Designing a Minibinder Against an Actinomycete Sigma Factor

A binder for this target has to satisfy two kinds of chemistry at once. The site is built mostly from helices, and its surface mixes nonpolar side chains, many of them leucine and alanine, with a generous scattering of arginines. The nonpolar patches call for side chains that can shed water and pack closely; the arginines call for negative charge or hydrogen-bonding partners. A side chain suited to one neighborhood may be a poor guest in the other.

The target is a sigma factor from Actinomycetes, a member of the protein family that directs RNA polymerase to promoters. The binder is a minibinder of 94 residues. Every complex described here is a computed model, and every binding outcome is a prediction rather than a measurement.

Target sequence: MSMTAVEQAYRRHWARLLALLTAELRDLDLAEESLQDAFAAALAAWPPEPANPPAWLLTTARRRALSRLRREAVAARKLPLLVVDDPPRPRPSPTSGSS
Starting binder sequence: PPPEADDDEDYNDDNWLIDFSRFFPYLKDTVDDARRRAAEGEDETDEDRRTIRRLRRIFVDFAVNVVEEADDEDTTDIVLLFLLAALLLLSLLA

Computed backbone of the complex, before any changes:
């Protein structure tokens, strides 16, 4: 049998979708990871293929990127609270044992 | 109703020029920032070179996808001329 619908969509749409996401997010790495997540979701969800596969992929990738940004923002707020009582002290540098 | 069926209006093959116009400023800004750092005497980092190469690859692959989906020579010629002009304008080799 030929290539899967997901493989075909990757060949046809990956670059355009990645360009769109990168422009929207202004973060190439986030865009790439989010679009990869959308293609992985398509492996689980297709068949049947949606009527407009690149639109489905783009919407899915946007949702994944937003969830990741939200989790990162929450994590950043929790870290300052956890450090409030710690006095400033130099910690020993982990020495690089290889060089 | 499930949300997974509603999104076919957000993406349209007829919008490829709009998609280029959204991506090109990001690519240009990235190249301009790298040139500004070089003009200030900082060496271009491996990260800058890798990022520009990845963005150039995306731009070219995007243009190829548009050409492969086109059934006419006018769209093909317009995309190739736009790609060439944009890459030359960016001085992507600099």
């Amino acid at each position: 049998m030929s290539m899967t619908a997901v493989e075909q969509a990757y060949r046809r749409h990956w670059a355009r979708l990645l360009a769109l996401l990168t422009a929207e997010l202004r973060d190439l790495d986030l865009a790439e990871e989010s679009l990869q997540d959308a293609f992985a979701a398509a492996l689980a969800a297709w068949p049947p293929e949606p009527a407009n596969p690149p639109a489905w992929l783009l919407t899915t990738a946007r949702r994944r990127a937003l969830s990741r940004l939200r989790r990162e923002a929450v994590a950043a707020r929790k870290l300052p609270l956890l450090v409030v009582d710690d006095p400033p002290r130099p910690r020993p540098s982990p020495t690089s044992g290889s060089s | 109703p499930p949300p997974e069926a509603d999104d076919d209006e957000d993406y349209n093959d007829d919008n490829w020029l709009i998609d280029f116009s959204r991506f090109f400023p990001y690519l240009k800004d990235t190249v301009d920032d790298a040139r500004r750092r070089a003009a200030e005497g900082e060496d271009e980092t491996d990260e800058d070179r890798r990022t520009i190469r990845r963005l150039r690859r995306i731009f070219v692959d995007f243009a190829v996808n548009v050409v492969e989906e086109a059934d006419d020579e006018d769209t093909t010629d317009i995309v190739l001329l736009f790609l060439l002009a944009a890459l030359l304008l960016l001085s992507l080799l600099a």

In the starting model, the binder's helix 1 places Phe23 and Tyr26 against the target's Ala19, Thr22 and Arg26. Helix 2 places Ile58 on Leu18 and Ala19, while its Arg54 packs on Leu28 and pairs with Asp29 and Glu32. A loop brings the binder's Tyr11 to Arg16, Leu17, Leu20 and Pro54. This design is the first baseline. Each variant below is compared with the baseline of its moment, and replaces it only if predicted to bind better.

The first variant is Y11W + I58T, one substitution in the loop and one in helix 2. Its predicted binding is weaker, so the baseline stays. Trp11 still packs on the target's Arg16 and Leu17, exchanges Leu20 for His13 and Ala55, and keeps Pro54. Thr58 touches the same Leu18 and Ala19 as Ile58 did. A plausible reason is that threonine, smaller and more polar, fills this nonpolar spot less well, but the pair alone cannot assign blame.

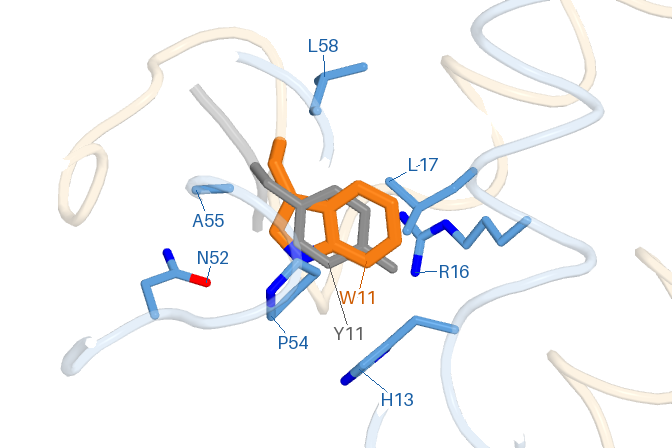
Close-up of Y11W, with the old side chain in gray, the new one in orange and the target's His13, Arg16, Leu17, Asn52, Pro54, Ala55 and Leu58 in blue. These views use one predicted model apiece and draw its polar contacts as dashes; some don't hold up in repeat predictions, and the text doesn't count them.

The next variant, I58H + N65E, changes two helix 2 positions. It is a far poorer predicted binder, and the baseline is kept. Ile58 had packed on the target's Leu18 and Ala19, and the side chain of Asn65 had hydrogen-bonded to the backbone of Arg11 and Arg12. The model offers no dependable placement for the variant, so its new contacts cannot be read. Putting polar histidine where isoleucine met nonpolar side chains probably contributes, though the effect of N65E is not separated.

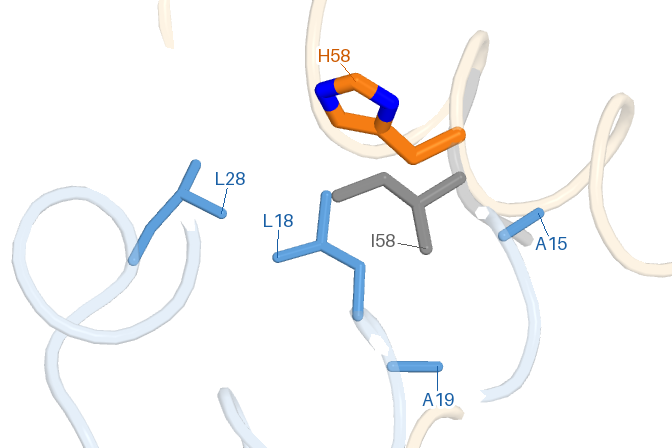
Close-up of I58H, the variant laid onto the earlier design's pose, with the target's Ala15, Leu18, Ala19 and Leu28.

P3Y + I58M pairs a loop substitution with another at helix 2's position 58. This variant is predicted to weaken binding, and the baseline does not change. Tyr3 leaves the target's Arg63 and packs on Trp46, Pro47, Pro50 and Trp56, its side chain also hydrogen-bonding to the backbone of Ala51 and Asn52. Met58 keeps Leu18 and Ala19 and adds Thr22 and Leu28. Asp13 gains a backbone hydrogen bond to Arg16, while Phe23 loses its packing on Thr22. More contacts thus accompany a poorer prediction, and the contact list does not explain why.

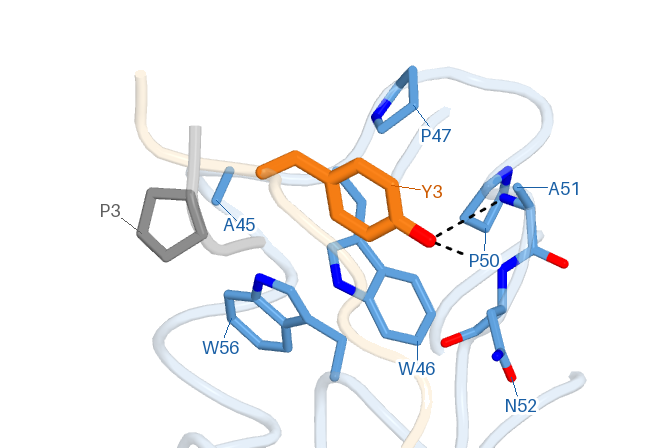
Close-up of P3Y, the old binder laid onto the new pose, with the target's Ala45, Trp46, Pro47, Pro50, Ala51, Asn52 and Trp56.

With D7E + P25N, a loop residue and a helix 1 residue change together. Predicted affinity is higher, and this variant becomes the baseline. Neither position has a steady contact with the target before or after. D7E preserves negative charge and P25N replaces proline with a polar residue, but the contacts do not reveal which matters, or how.

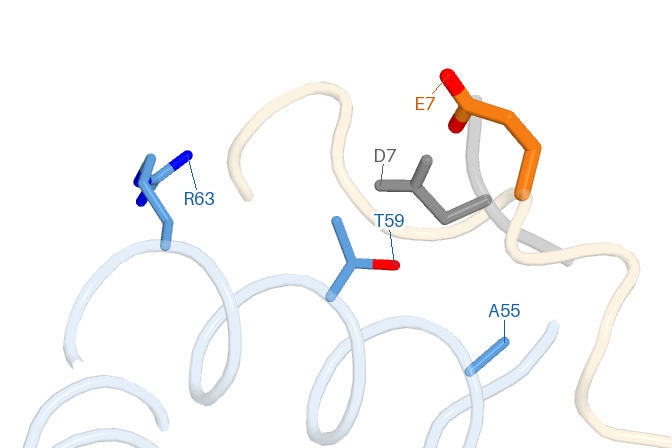
Close-up of D7E, with the target's Ala55, Thr59 and Arg63.

D19G + E69K alters acidic residues in helices 1 and 2. The result is a poorer predicted binder, and the baseline stands. Asp19 had formed a salt bridge with the target's Arg16 and packed on Leu20; Gly19 only grazes Leu20. Glu69 had paired with Arg12, whereas Lys69 sits near Arg16 with the same charge. A new contact between Asp6 and Ala51 does not offset the change. Losing negative charge beside arginines is a likely cause, with the two shares unresolved.

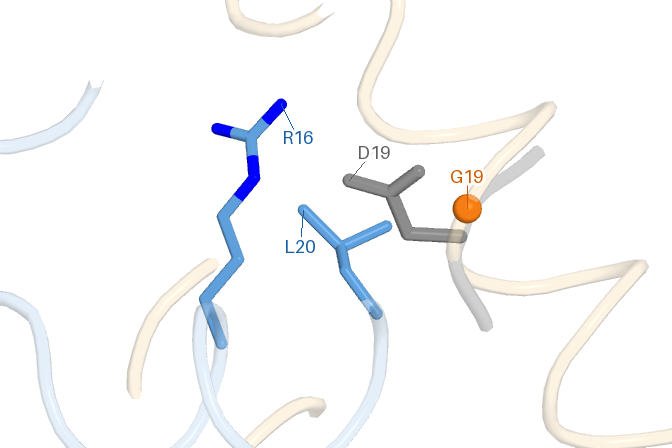
Close-up of D19G, with the target's Arg16 and Leu20.

Y11W + N15G places tryptophan at loop position 11 again, now with a glycine nearby. This time predicted binding is stronger, and the variant is carried forward. In the current baseline, Tyr11 hydrogen-bonds to the target's His13 and packs on Arg16, Leu17, Pro54 and Leu58. Trp11 gives up the hydrogen bond and Leu58 but packs on Ala55 as well as Arg16, Leu17 and Pro54. Residue 15 makes only slight contact with Arg16 either way, and Asp13 loses its salt bridge there. Tryptophan's broad aromatic surface may suit this patch, although N15G could share the credit.

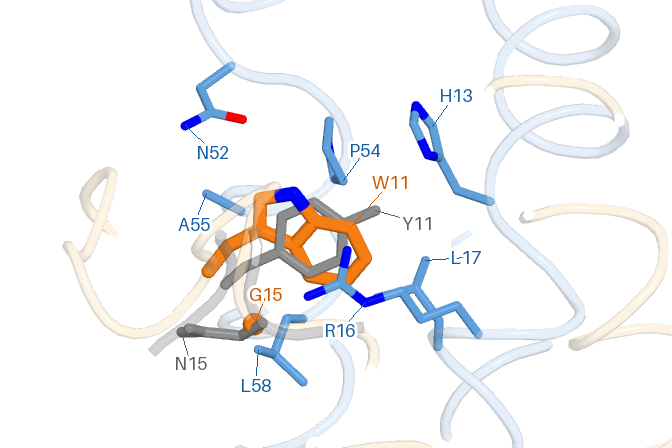
Close-up of Y11W and N15G, with the target's His13, Arg16, Leu17, Asn52, Pro54, Ala55 and Leu58.

In F23H + Y26R, both aromatic residues of helix 1 are replaced. Predicted binding is far weaker, leaving the baseline in place. Phe23 had packed on the target's Ala19 and Thr22; Tyr26 had packed on Thr22 and Arg26, with its side chain hydrogen-bonded to the Arg26 backbone. The variant has no trustworthy modeled position. Swapping two aromatic side chains for more polar ones likely undermines the packing, but the separate effects are unknown.

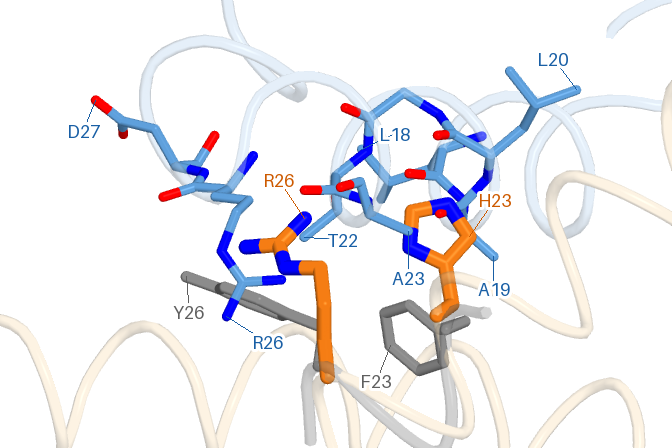
Close-up of Y26R and F23H, the variant laid onto the earlier design's pose, with the target's Leu18, Ala19, Leu20, Leu21, Thr22, Ala23, Arg26 and Asp27.

L55Y + E69S returns to helix 2. It is predicted to weaken binding greatly, so the baseline remains. Tyr55 still packs on the target's Leu28, as Leu55 did, but Ser69 has no steady contact where Glu69 had paired with Arg12. Asn65's side chain also loses its hydrogen bond to the Arg12 backbone, while Asp19 gains packing on Arg16. The missing charge at position 69 may contribute; a cost from the bulkier Tyr55 cannot be excluded.

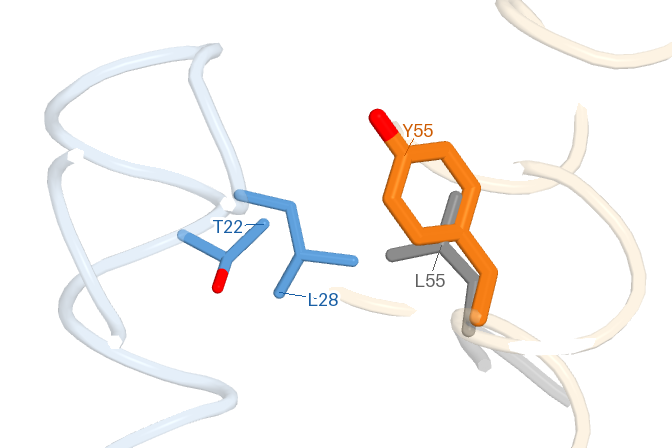
Close-up of L55Y, with the target's Thr22 and Leu28.

N12E + G15P modifies two loop positions near the target's Arg16. Predicted affinity is essentially unchanged, and the baseline is retained. Residue 12 hydrogen-bonds to Arg16 through its own backbone, and Glu12 keeps that bond. Pro15, like Gly15, has only marginal contact with Arg16. The preserved contacts fit the unchanged prediction.

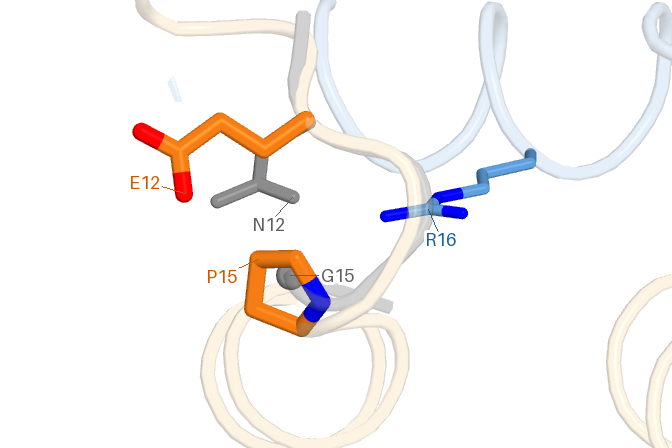
Close-up of N12E and G15P, with the target's Arg16.

R54H + E69D tests two charged positions in helix 2. The pair is a poorer predicted binder, and the baseline holds. His54 still packs on the target's Leu28 but loses Arg54's salt bridges with Asp29 and Glu32. Asp69 maintains the pairing with Arg12. The lost pairing at position 54 is therefore the likelier reason, though E69D was not tested alone.

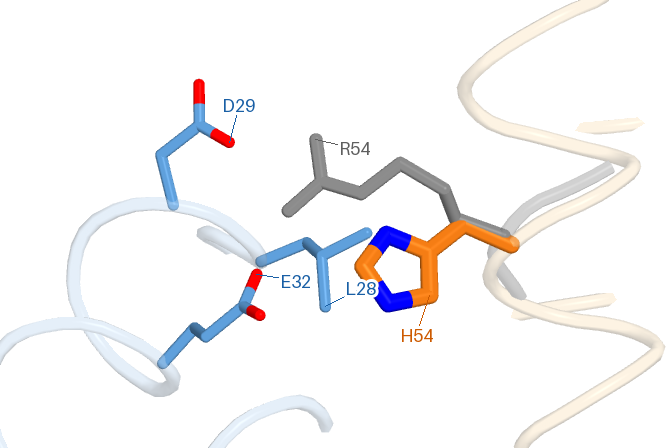
Close-up of R54H, with the target's Leu28, Asp29 and Glu32.

A5D + D74E combines a loop substitution with one in helix 3. It is a better predicted binder and becomes the baseline. Ala5 had lightly touched the target's Trp56 and Thr59; Asp5 lightly touches Pro50 instead. Residue 74 has no steady contact in either form, and Asn65 loses its side-chain hydrogen bond to the Arg12 backbone. These small shifts do not account for the gain.

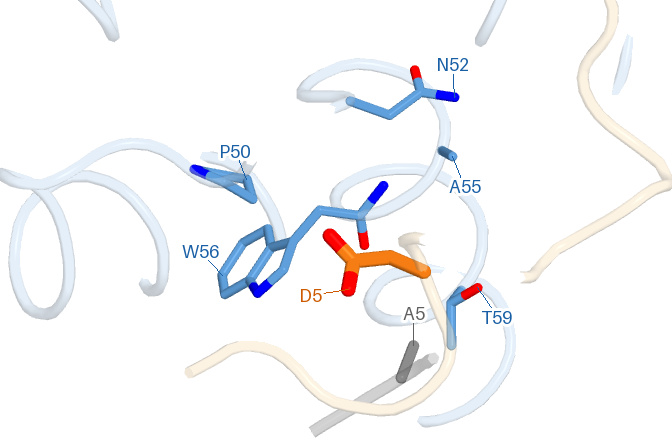
Close-up of A5D, the old binder laid onto the new pose, with the target's Pro50, Asn52, Ala55, Trp56 and Thr59.

E9G + D33A removes acidic side chains from a loop and from helix 1. The prediction barely moves, so the baseline is unchanged. Neither residue steadily touches the target before or after, which is consistent with the small effect.

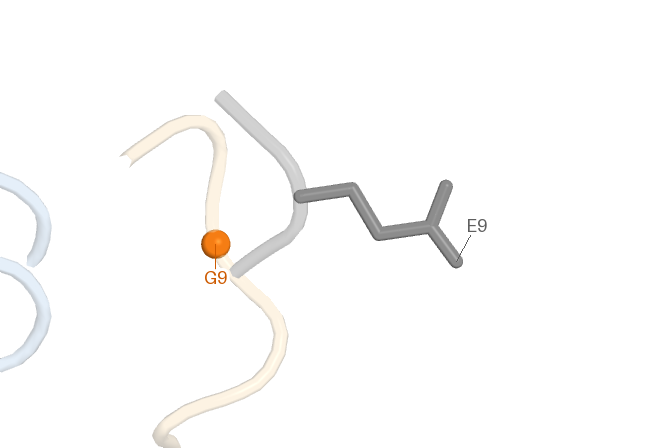
Close-up of E9G, where no target residue is close enough to be drawn.

D13P + L55M joins a loop substitution to one in helix 2. Predicted affinity is lower, and the baseline stays. Pro13 retains the backbone hydrogen bond to the target's Arg16 that Asp13 made. Met55, however, only brushes Leu28, where Leu55 had packed. That weaker nonpolar contact is a reasonable suspect, but D13P may also matter.

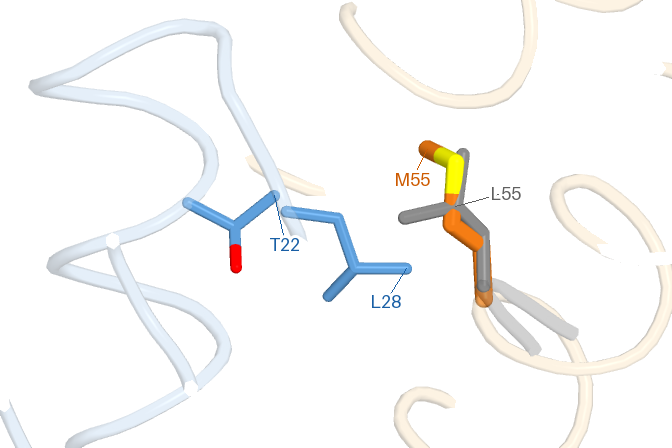
Close-up of L55M, with the target's Thr22 and Leu28.

E9D + D43E exchanges one acidic residue for another at two loop positions. Predicted binding is about equal to the baseline, which is kept. The charge is conserved, and neither position steadily contacts the target in either version.

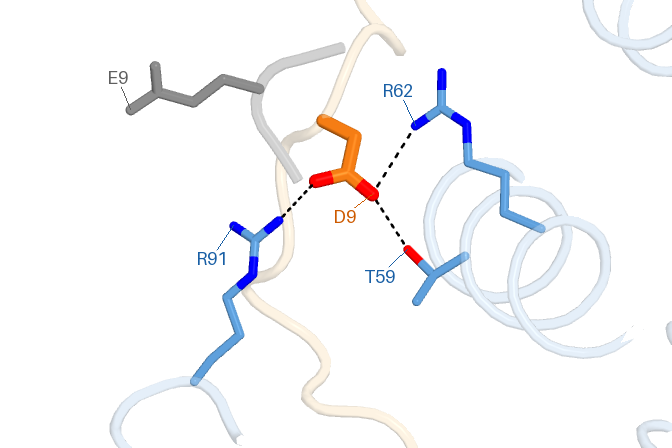
Close-up of E9D, with the target's Thr59, Arg62 and Arg91.

P2N + D48T changes a loop residue and a helix 2 residue. It is predicted to bind about as well as the baseline, which is not replaced. Both positions lack steady target contacts throughout. Asn65 regains its side-chain hydrogen bond to the target's Arg12 backbone, yet with no clear predicted benefit.

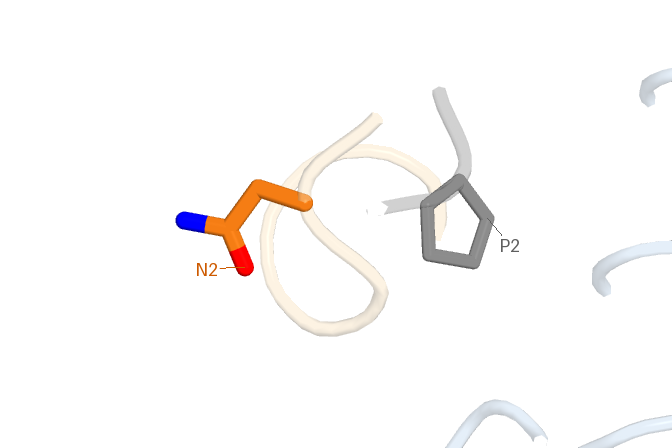
Close-up of P2N, the old binder laid onto the new pose, where no target residue is close enough to be drawn.

E4Q + D10K removes negative charge at two loop positions. Predicted affinity again stays level, and the baseline is kept. Residue 4 has no steady contact in either form. Asp10 had packed on and paired with the target's Arg62, while Lys10 makes no steady contact. This salt bridge therefore seems dispensable in the model, unless E4Q masks a cost.

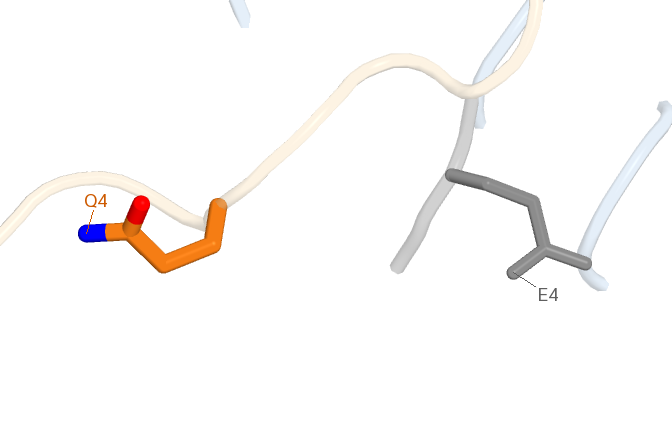
Close-up of E4Q, the old binder laid onto the new pose, where no target residue is close enough to be drawn.

The overall best is thus the baseline set by A5D + D74E, which also carries D7E, P25N, Y11W and N15G. Its predicted binding is far stronger than that of the starting design.

Final binder sequence: PPPEDDEDEDWNDDGWLIDFSRFFNYLKDTVDDARRRAAEGEDETDEDRRTIRRLRRIFVDFAVNVVEEADDEETTDIVLLFLLAALLLLSLLA

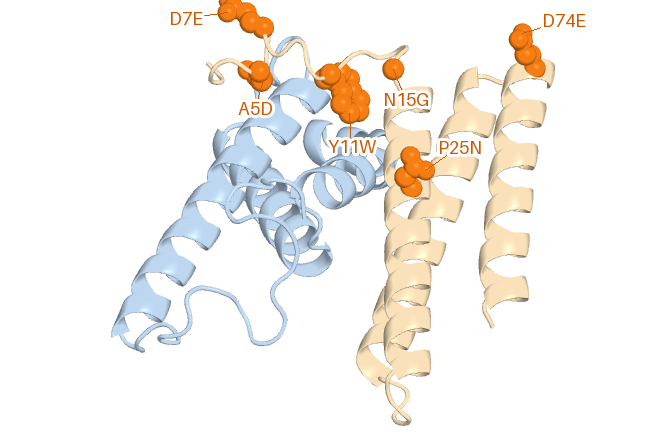
The whole final complex, with the target in pale blue, the binder in pale orange and the side chains that differ from the start as orange spheres.

What this target wants, according to the predictions, is a nonpolar core framed by well-placed charge. In the binder's helix 1, aromatic residues at 23 and 26 are favored against the target's Ala19, Thr22 and Arg26; replacing both with more polar residues is predicted to be very costly. In helix 2, isoleucine at 58 suits Leu18 and Ala19, and leucine at 55 suits Leu28. Every replacement tried at either position came in a weaker pair, even when the contacts survived, so touching the right residue is not enough. In the loop, tryptophan at 11 is a promising fit for Arg16, Leu17, Pro54 and Ala55, though its one success came with N15G.

Charge matters most where it meets its opposite. The predictions favor keeping Asp19 near Arg16, an acidic residue at 69 near Arg12, and Arg54 beside Asp29 and Glu32; avoid placing positive charge near the target's arginines at 19 or 69. Not every salt bridge carries equal weight, as Asp10 suggests. Positions 2, 9, 33, 43 and 48 tolerate the changes tried, within their pairs. Yet D7E + P25N and A5D + D74E are predicted to help without a clear contact-based reason, so residues outside the main interface still deserve testing, ideally one at a time.